# Designing a minibinder for holo-[acyl-carrier-protein] synthase

The target is holo-[acyl-carrier-protein] synthase from Actinomycetota.

Target sequence: MIRGIGVDAVDIERFRTSLGRTPSMRGRLFTEQELADVAEQVDQVRSLAARFAAREAVMKAMGLGLGAFGFHEVWVSRSTSGAPLLHVTGRAAELAVDRGITSWHLSLTHTDLVAIAYVVAE

Starting binder: LTQEEREKIWDMFDNVLENPDATSDDVLDLLDYLLKVLKEYGFKDSKVYKKTKSFKKKYKKWVKEGLSEEQKEEAKRELGQIAWLFFYFAMKNQ

Predicted structure:
């Protein structure tokens, strides 16, 4: 049974500017694993923007407002096939349990302009 | 805001959200500095300014009465919301 759906889009160039203006922001927003996963990409910002959108998509899927959980409590890894995998931990995991959510599905994509995350909670 | 001001604000957020030894004075210092900087740059009408000001008023009352464990948890949620609003404010105003 689907418990929620969330979609979010992040403007890639606005996100790039924000990361550049605040050098410490990458570590504040993203886990060490997320940063490692994108480290070899020519343009990391597209992938990071999609991962940020995933956090917002999770909030939307649970019907939560901004700041319901910390930046590192929801994060994305890559499977061996390269597919994105969603991790929900800490306060975010508690909120998910309260809502009867037992599994998460994630899809990420981007154009030159926007990064998009689509999340289904079951 | 300058890079130094942004970095200081984020250091202060990190302290109050992640440091188990952070005090109520650390929270008030963050709220005061954030309001001061936003006011100096003319952003009193922003969502982040209004939310910060509203929460500061409530938080000061809680401190006077003695923070319960429930109020400490609510404060972390409120501070997390302000951090997210500040990030969006900074992205929108560049």
């Amino acid at each position: 049974m689907i418990r929620g759906i969330g979609v979010d889009a992040v403007d890639i160039e606005r996100f790039r500017t924000s990361l550049g203006r605040t050098p410490s922001m990458r570590g504040r927003l993203f886990t060490e694993q997320e940063l490692a996963d994108v480290a070899e990409q020519v343009d990391q910002v597209r992938s990071l923007a999609a991962r940020f959108a995933a956090r917002e998509a999770v909030m939307k899927a649970m019907g939560l407002g901004l700041g319901a959980f910390g930046f590192h409590e929801v994060w994305v890894s890559r499977s061996t096939s390269g597919a994105p995998l969603l991790h929900v931990t800490g306060r975010a995991a508690e909120l998910a349990v309260d809502r009867g959510i037992t599994s998460w599905h994630l899809s990420l994509t981007h154009t030159d302009l926007v990064a998009i995350a689509y999340v289904v909670a079951e | 805001l300058t890079q130094e001001e942004r970095e200081k604000i984020w250091d202060m957020f990190d302290n109050v959200l992640e440091n188990p030894d952070a005090t109520s004075d650390d929270v008030l210092d963050l709220l005061d500095y954030l309001l001061k900087v936003l006011k100096e740059y003319g952003f009193k009408d922003s969502k982040v300014y209004k939310k910060t000001k509203s929460f500061k008023k409530k938080y000061k009352k809680w401190v006077k009465e003695g923070l319960s464990e429930e109020q400490k948890e609510e404060a972390k949620r409120e501070l997390g919301q302000i951090a997210w609003l500040f990030f969006y404010f900074a992205m929108k105003n560049q």

Every structure and outcome below is computed, and none comes from an experiment.

## 1. Q94L

Problem: The starting binder is our reference, the best design so far. What is Q94L predicted to do to target engagement?

Solution: Probably weaken it. The binder's last residue, Q94, hydrogen-bonds to the backbone of target R14 and S18 and rests against T17. Leucine lies against target R14 and R21, but its side chain cannot make those bonds, which likely explains the loss.

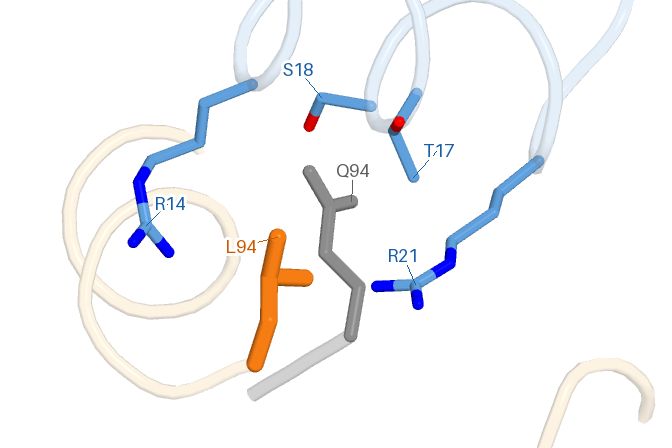
Q94L beside target R14, T17, S18 and R21, with the old side chain gray, the new one orange and target residues blue. Each close-up shows one of several predicted models, with close polar atoms joined by dashes; the discussion ignores those that don't recur across predictions.

## 2. E7D

Problem: Should the E7D mutant be considered a downgrade from the reference?

Solution: Yes, a predicted downgrade. E7, in binder helix 1, hydrogen-bonds to target S24, including its backbone. Aspartate keeps the charge but only grazes target R21, suggesting it is too short for the job. Binder W10 also loses its bond to target R28 and its contact with F71.

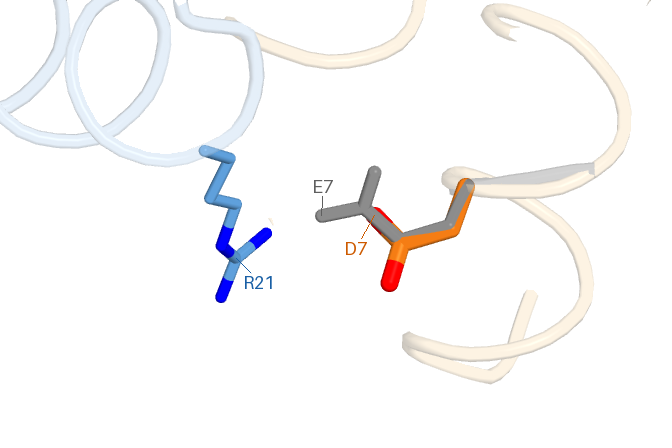
E7D near target R21, with the old binder laid onto the new pose.

## 3. A90W

Problem: Is A90W expected to bind worse than the reference?

Solution: Yes, far worse. A90, in binder helix 4, has no lasting contact with the target. Tryptophan gains one with target S18, so the contacts alone don't explain the drop. The large, rigid ring may be hard to accommodate here.

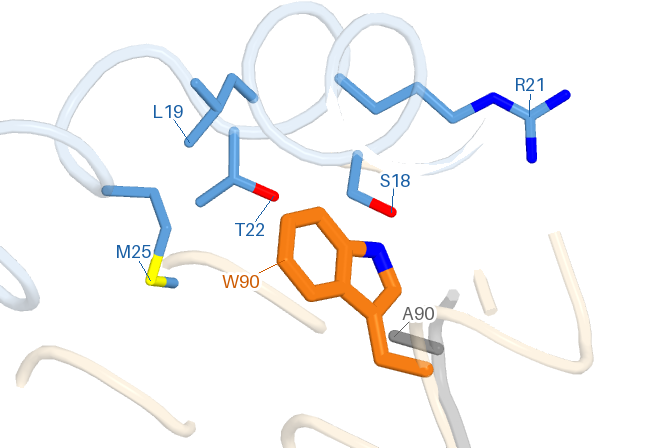
A90W among target S18, L19, R21, T22 and M25.

## 4. R6P/R77S/N93D

Problem: Is the binder improved by R6P/R77S/N93D?

Solution: It appears not; predicted binding worsens greatly. Binder R6 and N93 lose touch with target R21, and position 77 no longer sits close to target R91. Binder E7 and Q94 also lose bonds to the target backbone. Proline could disturb helix 1, but no single replacement can be blamed.

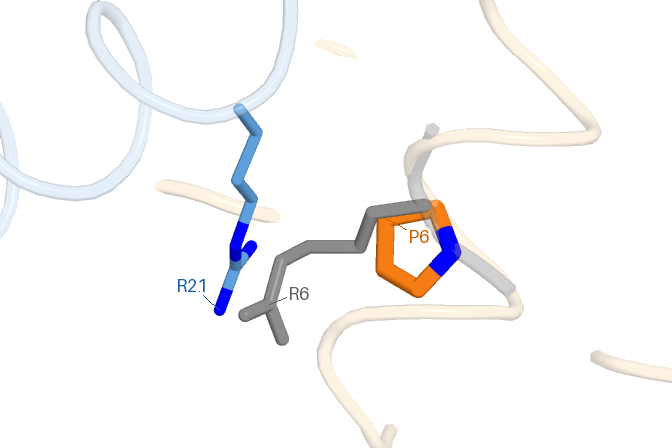
R6P near target R21, with the old binder laid onto the new pose.

## 5. Q81H

Problem: Does Q81H damage binding to the target?

Solution: It does; modelled binding suffers. Q81, in binder helix 4, lies against G67 in a target loop, whereas histidine contacts neighboring L66. A flexible side chain may follow this loop better than a ring.

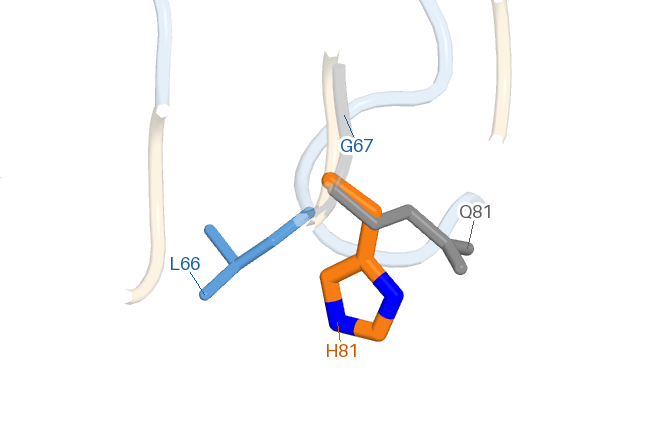
Q81H beside target L66 and G67.

## 6. Q81Y

Problem: What consequence should we predict for target engagement with Q81Y?

Solution: Probably much weaker engagement. Tyrosine keeps the contact with target G67, and binder R77 moves away from the like charge of target R91. Neither accounts for the decline, though the histidine result also suggests that rings fit poorly here.

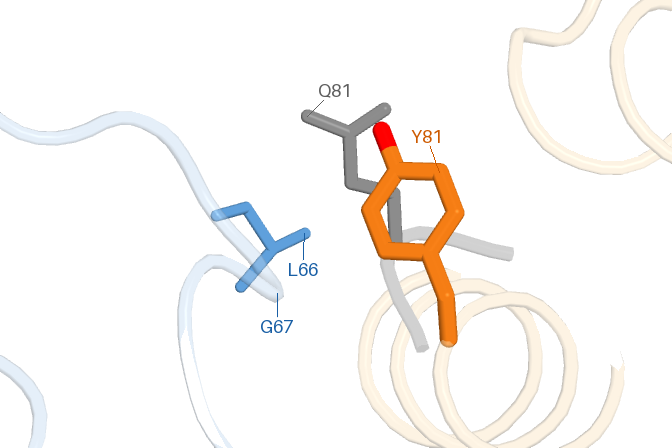
Q81Y beside target L66 and G67.

## 7. E7L/N93Y/Q94N

Problem: Would E7L/N93Y/Q94N be a step down from the reference?

Solution: Yes, a large predicted step down. Binder L7 trades the bonds to target S24 for contact with P23, and Y93 finds no stable partner. N94 bonds to target R21 through its own backbone but gives up the bonds to R14 and S18. The lost polar anchors are a plausible cause, though their effects can't be separated.

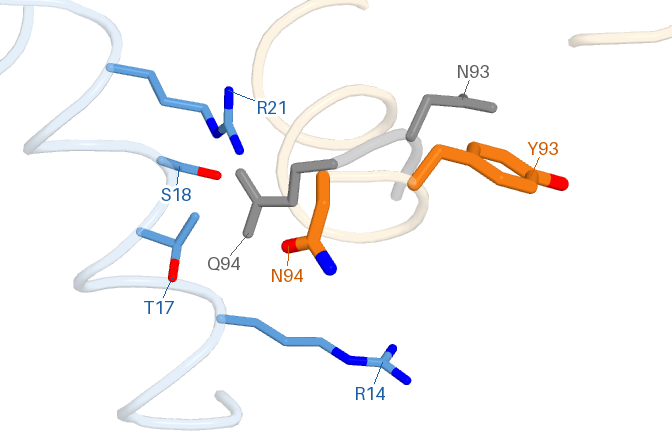
Q94N and N93Y near target R14, T17, S18 and R21.

## 8. R6G/W84Q/Y88R

Problem: Is R6G/W84Q/Y88R a poorer binder than the reference?

Solution: Yes, much poorer in the prediction. Binder W84 nestles against target F52, M59, L66, G67 and F71 and bonds to the backbone of F69. Glutamine keeps that bond but abandons F52, M59 and L66. Binder R88 forms a salt bridge with target E56 while leaving F52, and G6 loses target R21. Reduced hydrophobic burial probably matters, but no replacement is tested alone.

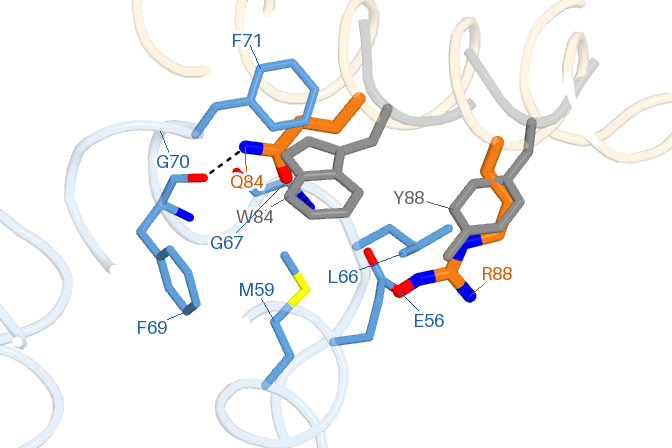
W84Q and Y88R with target E56, M59, L66, G67, F69, G70 and F71.

## 9. A90Q

Problem: Does A90Q improve the binder?

Solution: It appears so, in the model. Where alanine made no sustained contact, glutamine brushes target S18, T22 and M25. These light contacts are only a partial explanation, but a flexible, neutral chain may settle where tryptophan could not. A90Q joins the reference.

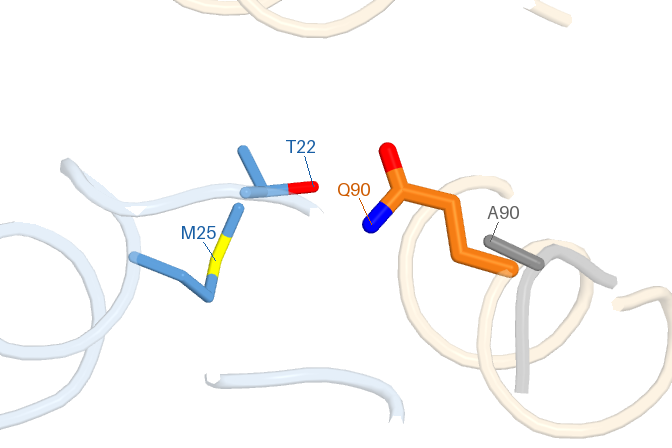
A90Q beside target T22 and M25.

## 10. R77I

Problem: Does R77I harm binding?

Solution: It doesn't; predicted binding is stable. Isoleucine replaces a positive charge near target R91 with a nonpolar contact, and binder Q94 gains contact with target S18. The repulsion seems to have cost little. The reference keeps R77.

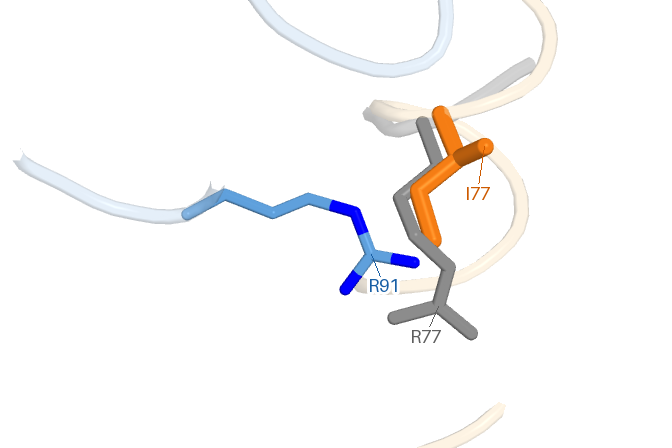
R77I beside target R91.

## 11. Y88H

Problem: How is Y88H predicted to affect engagement?

Solution: Probably stronger engagement. Y88, in binder helix 4, lies against target F52, E56 and L66 and hydrogen-bonds to E56. Histidine retains that bond and the L66 contact while releasing F52. A compact polar ring may sit more comfortably beside the acidic side chain. Y88H is carried forward with A90Q.

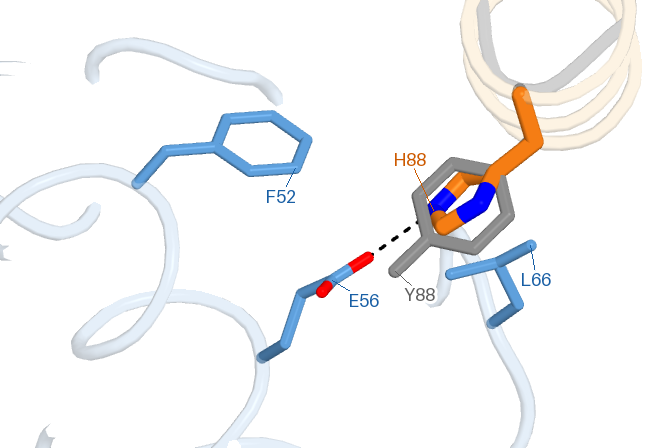
Y88H with target F52, E56 and L66.

## 12. R77Q/H88F/Q90D

Problem: Should R77Q/H88F/Q90D count as a downgrade?

Solution: Yes, the prediction is a downgrade. Binder F88 regains target F52 but cannot hydrogen-bond to E56. Binder Q77 only skims target R91, and D90 skims R21 and T22. Elsewhere, binder W84 loses contact with target R55, and Q94 loses its bond to S18. The missing E56 bond may contribute, but this mutant doesn't isolate it.

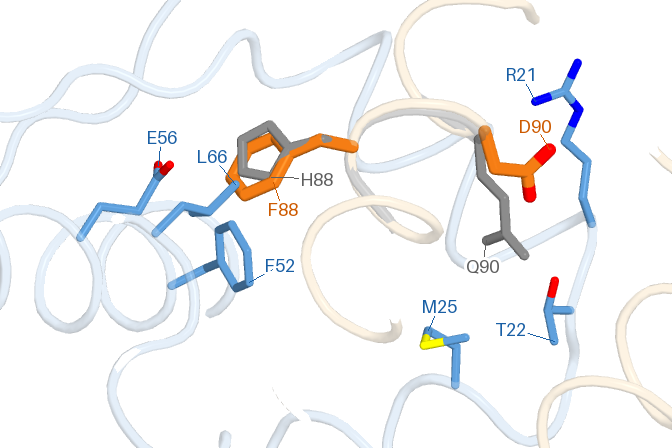
H88F and Q90D with target R21, T22, M25, F52, E56 and L66.

## 13. Q81E

Problem: Is Q81E expected to bind less well than the reference?

Solution: No, they're comparable. Glutamate makes only glancing contact with target L66 and G67. It resembles glutamine in size and flexibility, so shape may matter more than charge here. The reference keeps Q81.

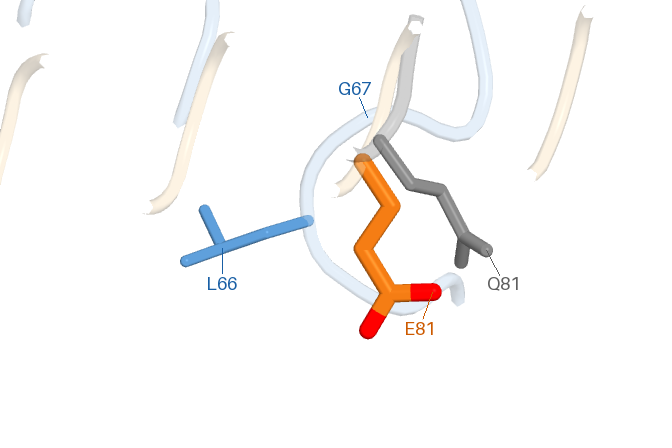
Q81E beside target L66 and G67.

## 14. D32N

Problem: Is the binder any better with D32N?

Solution: It appears not; predicted binding is about the same. Neither side chain at this position in binder helix 2 holds a contact with the target, so the lost charge likely matters little. D32 stays.

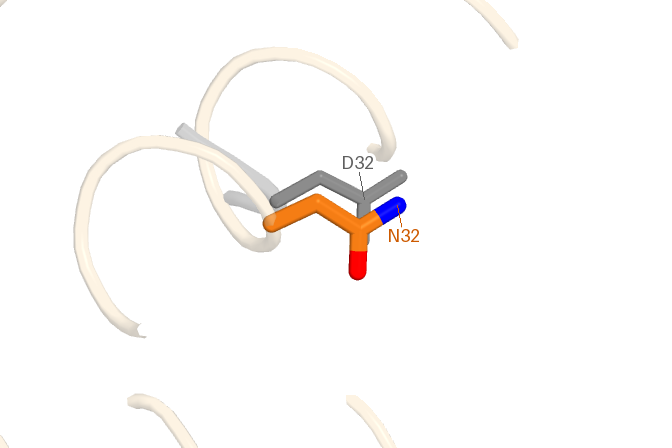
D32N, with no target residue close enough to be drawn.

## 15. L28Y/R77I/K92E

Problem: Does L28Y/R77I/K92E impair binding?

Solution: It doesn't; predicted binding improves. Binder I77 again rests against target R91, while binder positions 28 and 92 have no persistent target contact before or after. R77I alone was neutral on an earlier reference, so the contacts don't explain the gain. Binder stability or a more negative overall charge could contribute. All three replacements enter the reference.

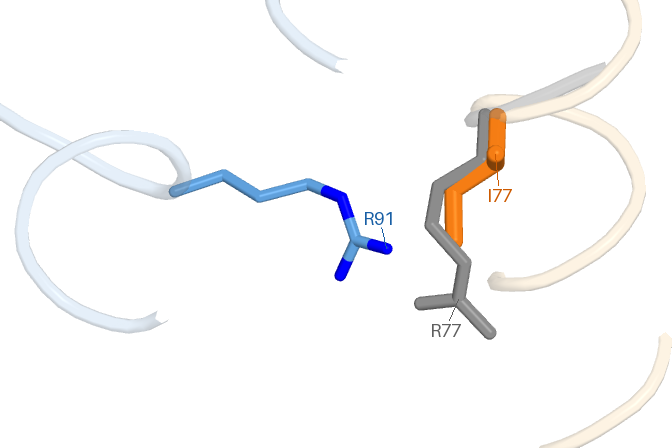
R77I beside target R91.

## 16. F87Y

Problem: What effect on engagement should we expect from F87Y?

Solution: Probably no change. Like F87 in binder helix 4, tyrosine sits against target F15, S18, M25, L29 and F52, and it adds a hydrogen bond to S18. However, binder E7 loses its salt bridge with target R28, and binder M91 shifts from target F15 to F52. Gains and losses may cancel. The reference keeps F87.

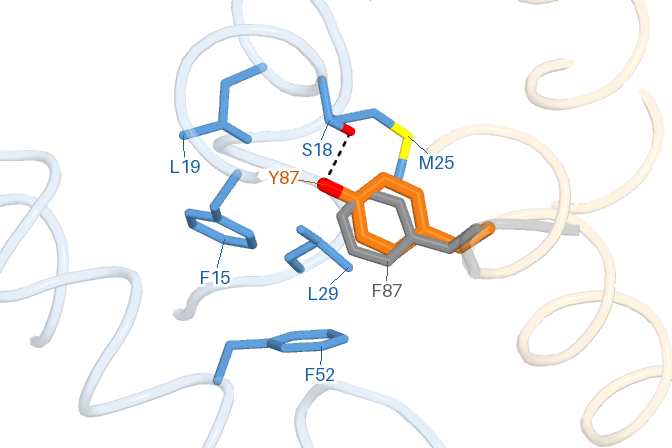
F87Y among target F15, S18, L19, M25, L29 and F52.

## What this target wants

The best design carries L28Y/R77I/Y88H/A90Q/K92E. It is predicted to bind far better than the starting binder, with a confidently modelled interface.

Final binder: LTQEEREKIWDMFDNVLENPDATSDDVYDLLDYLLKVLKEYGFKDSKVYKKTKSFKKKYKKWVKEGLSEEQKEEAKIELGQIAWLFFHFQMENQ

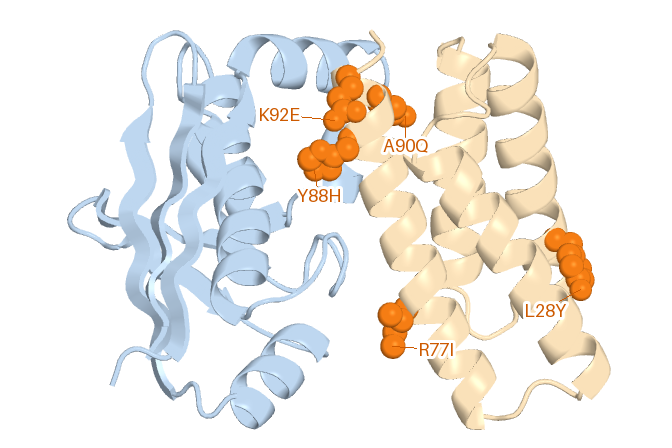
The final complex, with the target pale blue, the binder pale orange and side chains that differ from the start as orange spheres.

The predictions favor an aromatic core on binder helices 1 and 4. Binder W10 covers target M25, R28 and F71, while W84 meets target F52, M59 and the loop from L66 to F71. Binder F87 lies against target F15, M25, L29 and F52, and tyrosine serves about equally. W10 is never replaced and W84 only in combination, so their importance is inferred mainly from contacts.

Around that core, the predictions favor polar side chains with the right reach: glutamate at binder position 7 for target S24 and R28, histidine at 88 for target E56, and glutamine at 94 for the backbone of target R14 and S18. Binder D11 adds a salt bridge to target R28, and R6 bonds to target R21 and T22. Glutamine is preferred at binder position 90, position 81 accepts glutamine or glutamate, and 77 tolerates arginine or isoleucine.

The predictions disfavor histidine or tyrosine at binder position 81, tryptophan at 90, a shortened acid at 7, and replacements that give up the hydrogen bonds of Q94.